What does this stretch of a phage baseplate assembly protein ask of a binder? The target surface mixes two kinds of chemistry. Its middle is greasy: Leu54, Ile57, Val61, Ile62 and Trp65 on helices, with Pro73 and Ile76 on strands nearby. Around these sit charged Glu50, Arg53 and Arg55, and polar Ser58, Thr72, Thr74 and Gln75. A binder has to cover the nonpolar part with matching side chains while still satisfying the polar groups. Every structure and every outcome here is computed, from the modelled interface, and none is measured in the laboratory.

The target's sequence: MSSASGAAVEGESHLKQSIEDILLTPVGSRLMRREYGSALFSLLDQPDNEVTRLRLISAAVIALWKWEPRITPTQITFESVAQGARTMTISAQRSDSLSAITTDITI

The starting binder, a small helical protein and the first reference: MSKKKKDKDREREERREAMLDIMLKHFKKIRAKMRGGDSEAEKRRAKRILKILANIFAQHGFSADNVSEVMDEVIDRLGDEDDDQ

Modelled complex:
Amino acid sequence: MSSASGAAVEGESHLKQSIEDILLTPVGSRLMRREYGSALFSLLDQPDNEVTRLRLISAAVIALWKWEPRITPTQITFESVAQGARTMTISAQRSDSLSAITTDITI
Amino acid sequence: MSKKKKDKDREREERREAMLDIMLKHFKKIRAKMRGGDSEAEKRRAKRILKILANIFAQHGFSADNVSEVMDEVIDRLGDEDDDQ
């Protein structure tokens, strides 16, 4: 017995994958699309302070604005994880359905 | 005693300058794209992205008034170039 209830979740999963791909692809790393991606990785050597967090937020929002127009970011938060890494959690509203999605990346 | 207050004031100013720099950088990029496209649609998109940033920055220690003042300054600088004859 198969479930057909996952159609909206499949669209959400595609958007989450797109958000993660955009944010985790360093700008200039793709041969055919050198502007694609985010500037997050150029900021990782800076100290973890409030100014750096503003710059990280801006890099994420601008990358998503450029490359994923089907969502509008609404909240970005940070959480430190082991060994100096941090988790950036992105909440966004879908433009087509007004539903919210939330995903995270580790940077 | 006043050294700690000076440090907090400097950090607050650094945050405001960072926000202004970020927003100006994005307007400059959008203005460069306007030369080859529909400038009113790109201007509306630029204002929308800055509003998105402003809303998120307000969650990170900026008042709505401070963010609005920076946005007005950025938009005013864009209008000054439009006023050149």
């Amino acid at each position: 017995m198969s479930s057909a209830s996952g159609a909206a979740v499949e669209g959400e999963s595609h958007l989450k994958q797109s958000i993660e791909d955009i944010l985790l692809t360093p700008v200039g790393s793709r041969l055919m699309r050198r502007e694609y991606g985010s500037a997050l990785f150029s900021l990782l050597d800076q100290p973890d302070n409030e100014v750096t967090r503003l710059r990280l937020i801006s890099a994420a929002v601008i990358a998503l604005w450029k490359w994923e127009p089907r969502i509008t970011p609404t909240q970005i938060t940070f959480e430190s994880v082991a060994q100096g890494a941090r988790t950036m959690t992105i909440s966004a509203q879908r433009s087509d359905s007004l539903s919210a999605i939330t995903t995270d990346i580790t940077i | 005693m006043s050294k700690k207050k000076k440090d907090k004031d400097r950090e607050r100013e650094e945050r405001r300058e960072a926000m202004l720099d970020i927003m100006l950088k994005h307007f400059k990029k959008i203005r460069a794209k306007m030369r080859g496209g529909d400038s009113e649609a790109e201007k509306r998109r630029a204002k929308r992205i800055l509003k998105i940033l402003a809303n998120i920055f307000a969650q990170h220690g900026f008042s709505a008034d401070n963010v609005s003042e920076v946005m007005d300054e950025v938009i005013d600088r864009l209008g000054d170039e439009d006023d050149d004859q």

How does the starting binder meet this surface? In the model, its helix 1 sets Arg15 in a salt bridge with target Glu50, and lays Ile22 on Leu54 and Arg55 and Ile30 on Trp65. Its helix 2 carries most of the nonpolar contact, through Ile49, Leu53, Ile56 and Phe57. Near the end of that helix, the side chains of Gln59 and His60 hydrogen-bond to the backbone of target Thr74 and Ile76.

What happens when the reference takes E14Y on helix 1, I49V on helix 2 and F62V in the loop after it? The mutant is predicted to be neutral, so the reference stays. Ile49 touches target Val61, Ile62 and Trp65, while Val49 keeps only Trp65. Val62 still rests on Leu54, and residue 14 has no steady target contact either way. Probably the surface tolerates these trims because the contacting side chains remain nonpolar.

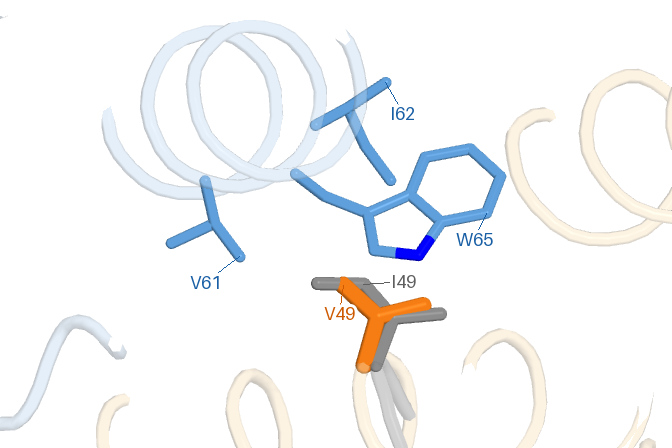
I49V, with the old side chain in gray, the new one in orange and target residues Val61, Ile62 and Trp65 in blue. Throughout, dashed lines are the polar contacts of just the one model drawn; only those that persist from model to model count as bonds in the text.

And if R15Y on helix 1 is joined by I52H, I56F and Q59T on helix 2? This mutant ranks far worse, and the reference is kept. The model finds no placement it trusts, so the new contacts are unknown. At stake are Arg15's salt bridge with Glu50, Ile52's contact with Thr72, Ile56's with Ile57, Pro73 and Thr74, and Gln59's hydrogen bond to the backbone of Thr74. Phe56 may be too large for its spot, but four edits came together and none can be singled out.

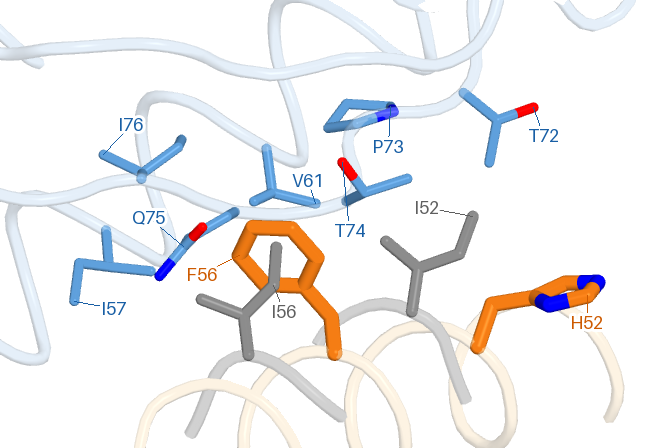
I56F and I52H beside target residues Ile57, Val61, Thr72, Pro73, Thr74, Gln75 and Ile76.

Does the reference gain from E14Y, R45W on helix 2 and F62M in the loop? By the model it is neither more nor less likely to bind, and the reference is unchanged. Arg45 lies against target Trp65, and so does Trp45. Met62 makes only slight contact with Leu54, where Phe62 sits firmly. An aromatic ring can plausibly replace Arg's long chain against Trp65, though the swap brings no predicted gain.

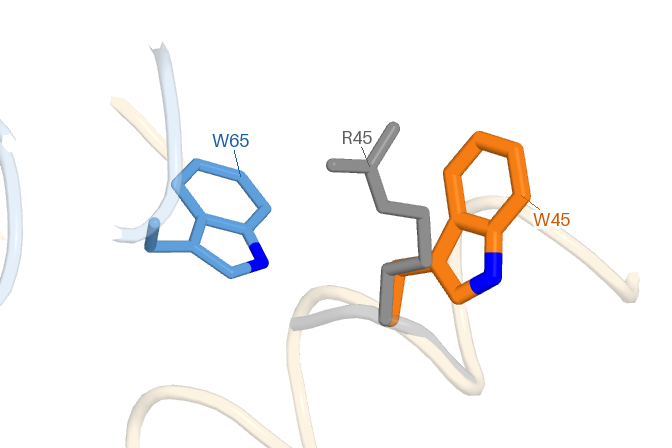
R45W beside target residue Trp65.

What do E14V and I22H on helix 1 do alongside F57K and Q59L on helix 2? Together they are predicted to be strongly deleterious, and the reference holds. Ile22 covers Leu54 and Arg55, Phe57 covers Leu54 and Ile57, and Gln59 bonds to the backbone of Thr74 and touches Gln75. No reliable pose shows what replaces these contacts. One likely problem is polar His22 where a nonpolar side chain met Leu54, though the other edits may share the blame.

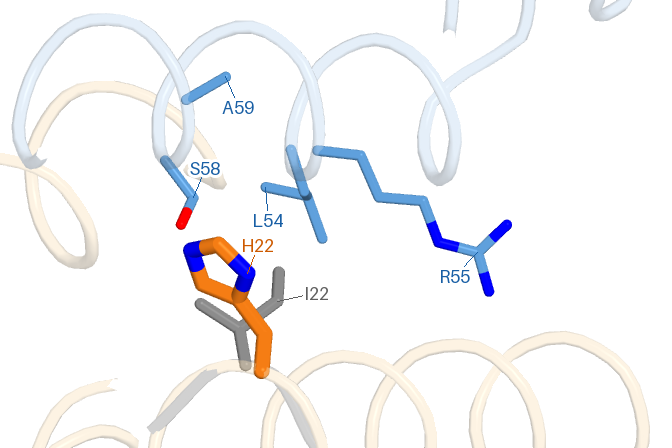
I22H, laid onto the earlier design's pose, beside target residues Leu54, Arg55, Ser58 and Ala59.

Can helix 2 take R48F, L53P and F57I, with F62L in the loop? The mutant is much less likely to bind, by the model, so the reference remains. Arg48 has little to lose, since it only grazes Thr72, but Leu53 contacts Ser58 and Val61, and Phe57 contacts Leu54 and Ile57. The new arrangement cannot be placed with confidence. Proline lacks the backbone hydrogen that helices use, so L53P may well disturb helix 2 itself; the set doesn't isolate it.

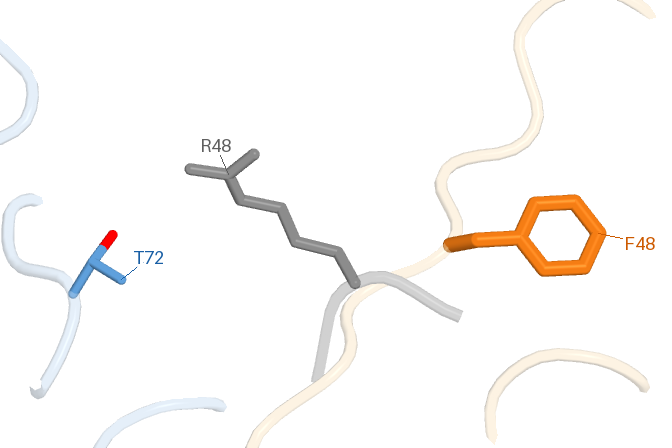
R48F, laid onto the earlier design's pose, beside target residue Thr72.

Suppose the edits are L53M and I56F on helix 2, plus F62W in the loop. How does that fare? Far worse than the reference, which is retained. The edits touch the contacts to Ser58 and Val61 (Leu53), to Ile57, Pro73 and Thr74 (Ile56), and to Leu54 (Phe62), and the model gives no dependable view of their replacements. Excess bulk at position 56 is again a possible reason, but Met53 and Trp62 changed too.

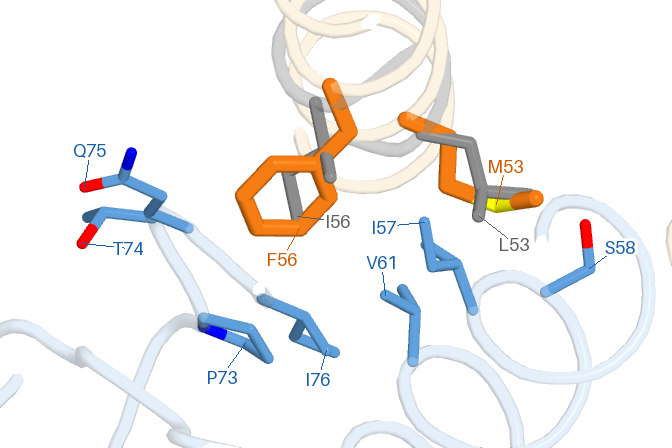
I56F and L53M beside target residues Ile57, Ser58, Val61, Pro73, Thr74, Gln75 and Ile76.

What if three helix 2 contacts change at once, through I49F, I56F and F57K? The prediction is strongly deleterious, and the reference stands. Ile49 covers Val61, Ile62 and Trp65, Ile56 reaches Ile57, Pro73 and Thr74, and Phe57 lies on Leu54 and Ile57. The mutant's own pose is too uncertain to read. Lys57 would bring a positive charge to a nonpolar patch, a plausible cost, although two added rings confuse the picture.

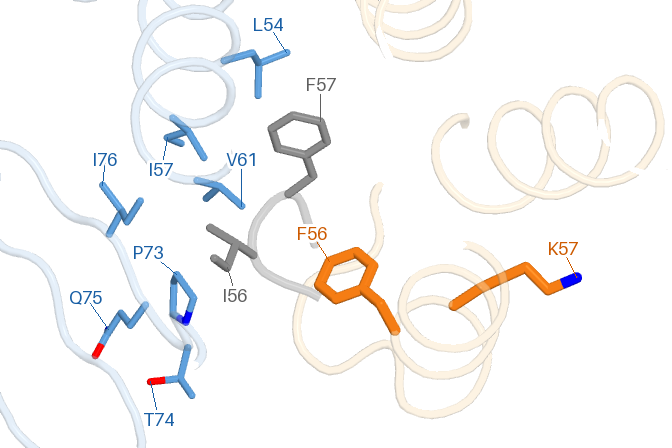
I56F and F57K, laid onto the earlier design's pose, beside target residues Leu54, Ile57, Val61, Pro73, Thr74, Gln75 and Ile76.

How does the reference respond to E14L on helix 1 with I49L and L53I on helix 2? It ranks better with them, and this mutant becomes the new reference. Leu49 keeps Ile62 and Trp65 but leaves Val61; Ile53 keeps Val61 but leaves Ser58. Leu14 has no steady contact. The whole pose shifts: Ile52 gains Val61 and Phe62 gains Glu50, while Arg15 loses Glu50 and His26 loses its hydrogen bond to Ser58. The contacts alone don't explain the improvement.

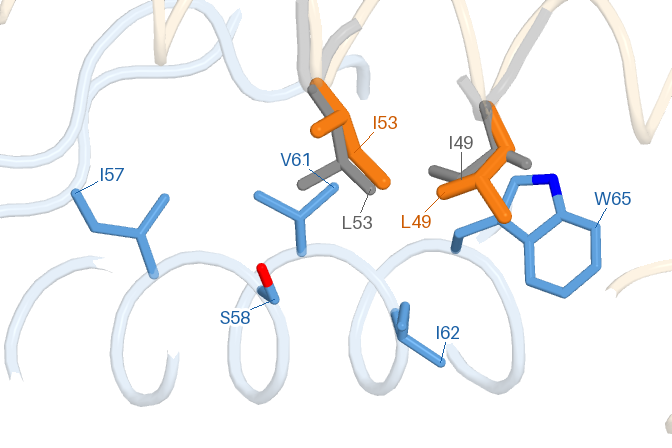
I49L and L53I beside target residues Ile57, Ser58, Val61, Ile62 and Trp65.

What follows from I56E on helix 2, F62H in the loop and L78R on helix 3? A far worse ranking, so the reference is not replaced. In it, Ile56 spans Ile57, Pro73, Thr74, Gln75 and Ile76, Phe62 touches Glu50, Arg53, Leu54 and Ile57, and Leu78 rests on Ile62. No trustworthy pose replaces them. Putting Glu's charge beside Ile57, Pro73 and Ile76 is a likely penalty, but all three edits trade a nonpolar side chain for a polar or charged one.

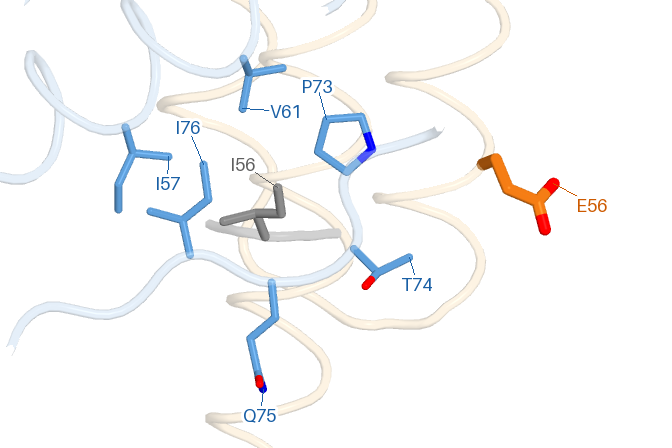
I56E, laid onto the earlier design's pose, beside target residues Ile57, Val61, Pro73, Thr74, Gln75 and Ile76.

Would R15I on helix 1, I56V and H60S on helix 2, and S63D in the loop change the ranking? Yes: the mutant is more likely to bind, by the model, and becomes the reference. Ile15 now touches Glu50, which Arg15 no longer did steadily. Val56 keeps all of Ile56's contacts and adds Val61. Ser60 keeps the side-chain hydrogen bond to Ile76's backbone but drops Ile57, and Asp63 loses a backbone hydrogen bond to Glu50. Val56's compact, nonpolar shape may help, but the pose shifts again and the credit is shared.

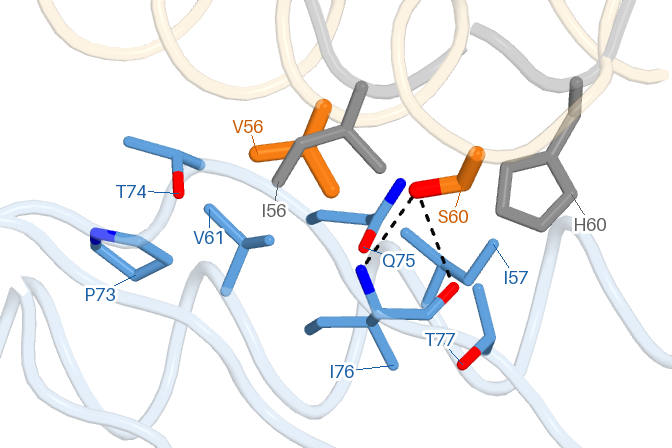
I56V and H60S beside target residues Ile57, Val61, Pro73, Thr74, Gln75, Ile76 and Thr77.

What do E11Y and I15V on helix 1 do together with R45K on helix 2? They are predicted to be neutral, and the reference carries on. Glu11 only grazes target Glu50, whereas Tyr11 lies against it and hydrogen-bonds to it. In exchange, Val15 makes weaker contact with Glu50 than Ile15, and Lys45 meets Trp65 only lightly. The gain and the losses may simply offset one another.

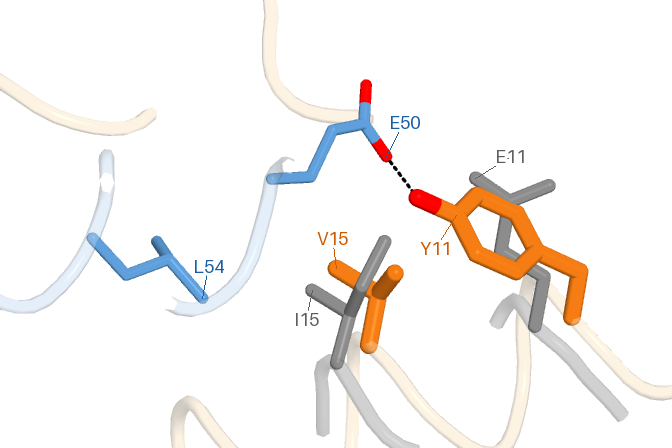
I15V and E11Y beside target residues Glu50 and Leu54.

Is there an advantage in I15V on helix 1, R45Y and Q59A on helix 2, and F62W in the loop? None is predicted; the mutant ranks level with the reference, which stays. Val15 still touches Glu50. Tyr45 keeps Trp65 and adds a hydrogen bond to it, while Trp62 adds one to Glu50 and also reaches Ile57. Ala59 keeps the bond to Gln75, which the binder's backbone makes. Why the extra contacts bring no gain is not clear from the model.

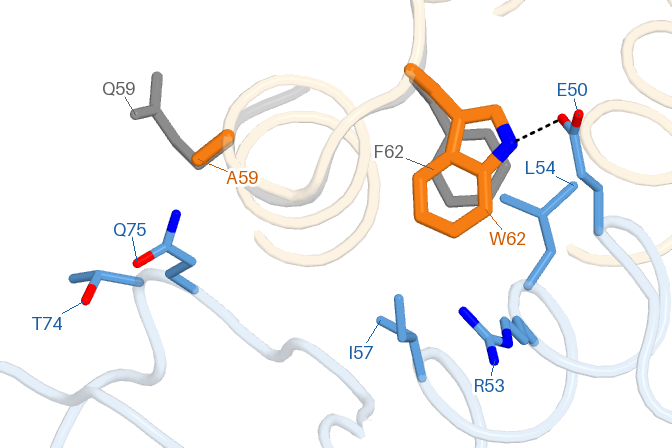
F62W and Q59A beside target residues Glu50, Arg53, Leu54, Ile57, Thr74 and Gln75.

What becomes of the reference with I53L and F57Y on helix 2 and M71L on helix 3? It ranks better, and the mutant takes over as reference. Leu53 regains Ser58 and keeps Val61, though it leaves Ile62. Tyr57 stays on Leu54 and Ile57 and now hydrogen-bonds to Ser58. Residue 71 touches nothing steadily before or after. Tyr's ring with an added hydroxyl plausibly suits a spot that is part nonpolar, part polar, but the edits are not separated.

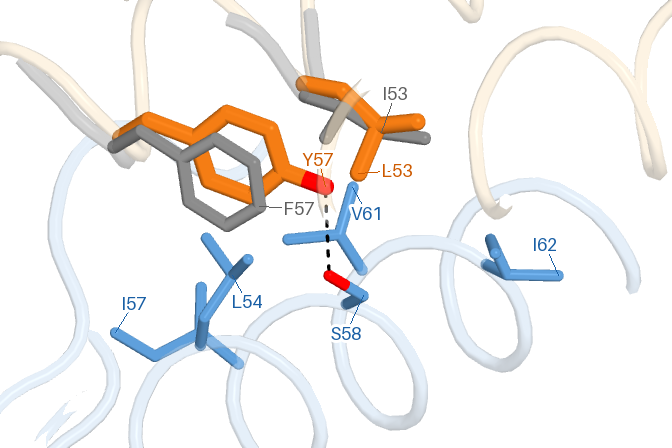
F57Y and I53L beside target residues Leu54, Ile57, Ser58, Val61 and Ile62.

Do D21E and I22V on helix 1, with N55R on helix 2, add anything? The prediction is neutral, so the reference is unchanged. Glu21 forms a salt bridge with target Arg55 that Asp21 does not make in the reference. Val22 keeps Ser58 but gives up Leu54, and the binder's new Arg55 grazes Thr74 just as Asn55 did. The new charge pairing may be balanced by the lost nonpolar contact.

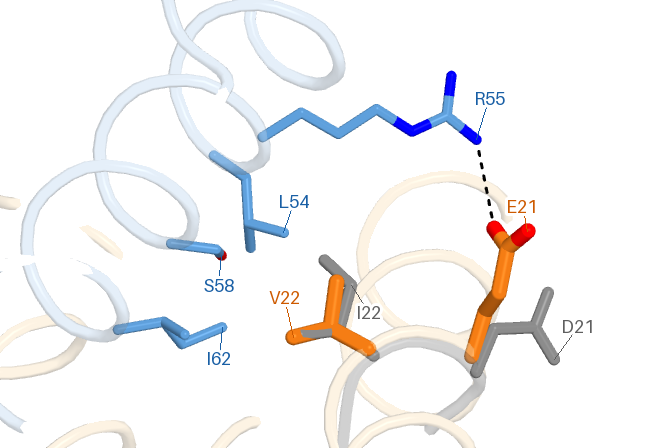
I22V and D21E beside target residues Leu54, Arg55, Ser58 and Ile62.

And D7K and F27L on helix 1, with Q59N and S60A on helix 2? By the model, this mutant is about as likely to bind as the reference, which is kept. Residues 7 and 27 have no steady target contact. Asn59's side chain bonds to Thr74's backbone, replacing Gln59's backbone bond to Gln75. Ala60 keeps its backbone bond to Arg53 but, having no hydroxyl, loses the one to Ile76's backbone. That loss may be offset by the new bond at Thr74.

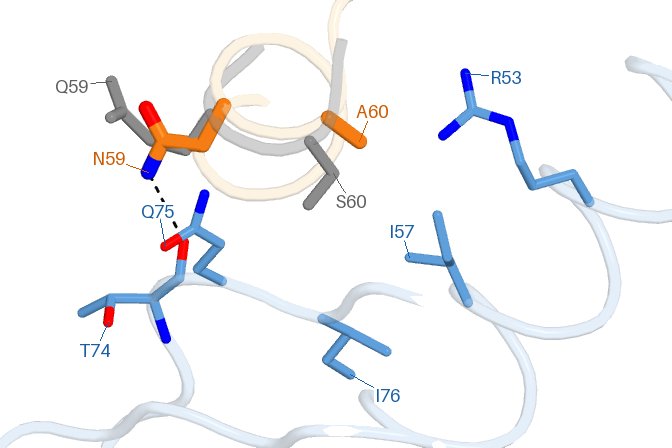
S60A and Q59N beside target residues Arg53, Ile57, Thr74, Gln75 and Ile76.

How well does the reference bear E11F and I30L on helix 1 with Y57K on helix 2? Badly: the mutant ranks far worse, and the reference survives. Glu11 touches Glu50, Ile30 touches Trp65, and Tyr57 covers Leu54 and Ile57 while bonding to Ser58. What the new side chains do is unresolved. Lys57 lacks the aromatic ring and adds a charge beside nonpolar residues, which is a likely cause, though not an isolated one.

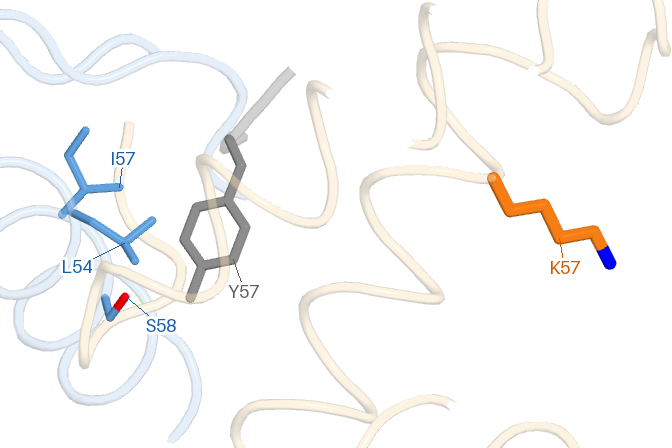
Y57K, laid onto the earlier design's pose, beside target residues Leu54, Ile57 and Ser58.

Finally, what do L20T on helix 1 and N55R and Q59N on helix 2 bring? Another neutral prediction, and the reference keeps its place. Residue 20 has no steady contact. The binder's Arg55 settles more firmly on Thr74 than Asn55 does, and Asn59 keeps the backbone bond to Gln75 while its side chain adds one to Thr74's backbone. The added polar contacts give no predicted benefit, and the model doesn't show why.

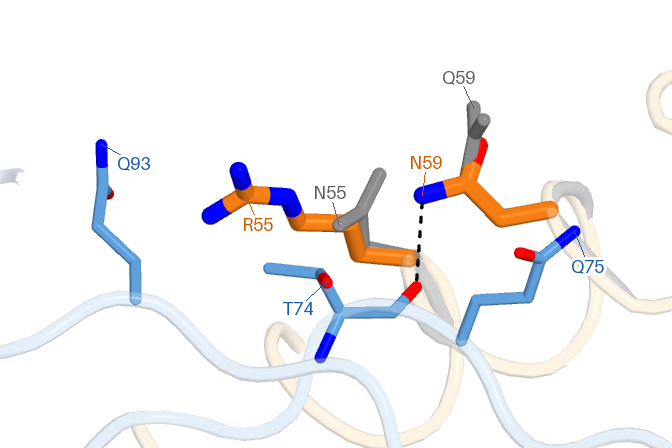
Q59N and N55R beside target residues Thr74, Gln75 and Gln93.

Which design is best overall? It is the mutant that brought in I53L, F57Y and M71L on top of the earlier accepted edits, and it is predicted to bind far better than the starting binder. Its sequence: MSKKKKDKDRERELIREAMLDIMLKHFKKIRAKMRGGDSEAEKRRAKRLLKILANVYAQSGFDADNVSEVLDEVIDRLGDEDDDQ

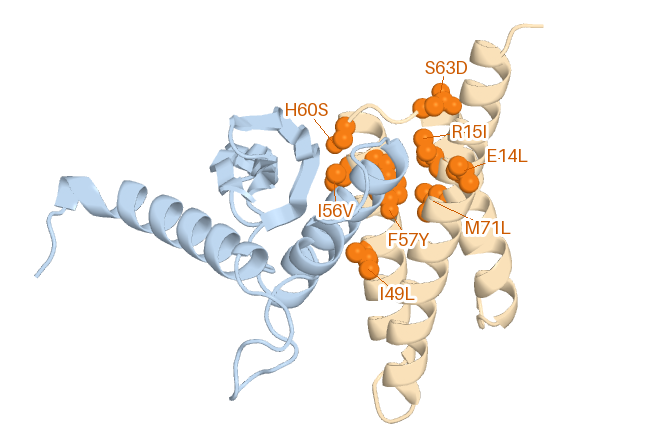
The whole final complex, with the target in pale blue, the binder in pale orange and the side chains that differ from the start as orange spheres.

So what does this target want from a binder? The predictions favor a nonpolar helix 2 face at positions 49, 53 and 56, set against Val61, Trp65 and Pro73. Leu or Ile serves at 49 and 53, and compact Val or Ile at 56; Phe56 appears only in mutants that fare far worse, always with other edits. Position 57 favors an aromatic ring, with Tyr also able to bond to Ser58. Lys57 goes with a far worse ranking in all three of its mutants, again never alone.

On helix 1, a nonpolar side chain suits position 22, near Leu54 and Ser58, and Ile or Val is acceptable at 15, beside Glu50. Positions 45 and 62 look more forgiving: Arg, Lys, Tyr and Trp all pass at 45, and several nonpolar side chains pass at 62. Near the strand, Gln59 and Ser60 supply hydrogen bonds, yet Asn or Ala at 59 and Ala at 60 appear in neutral mutants, so no single bond there seems decisive. What the predictions advise against is charge or excess bulk in the nonpolar center, and proline within helix 2, with the caution that these edits were always tested in company.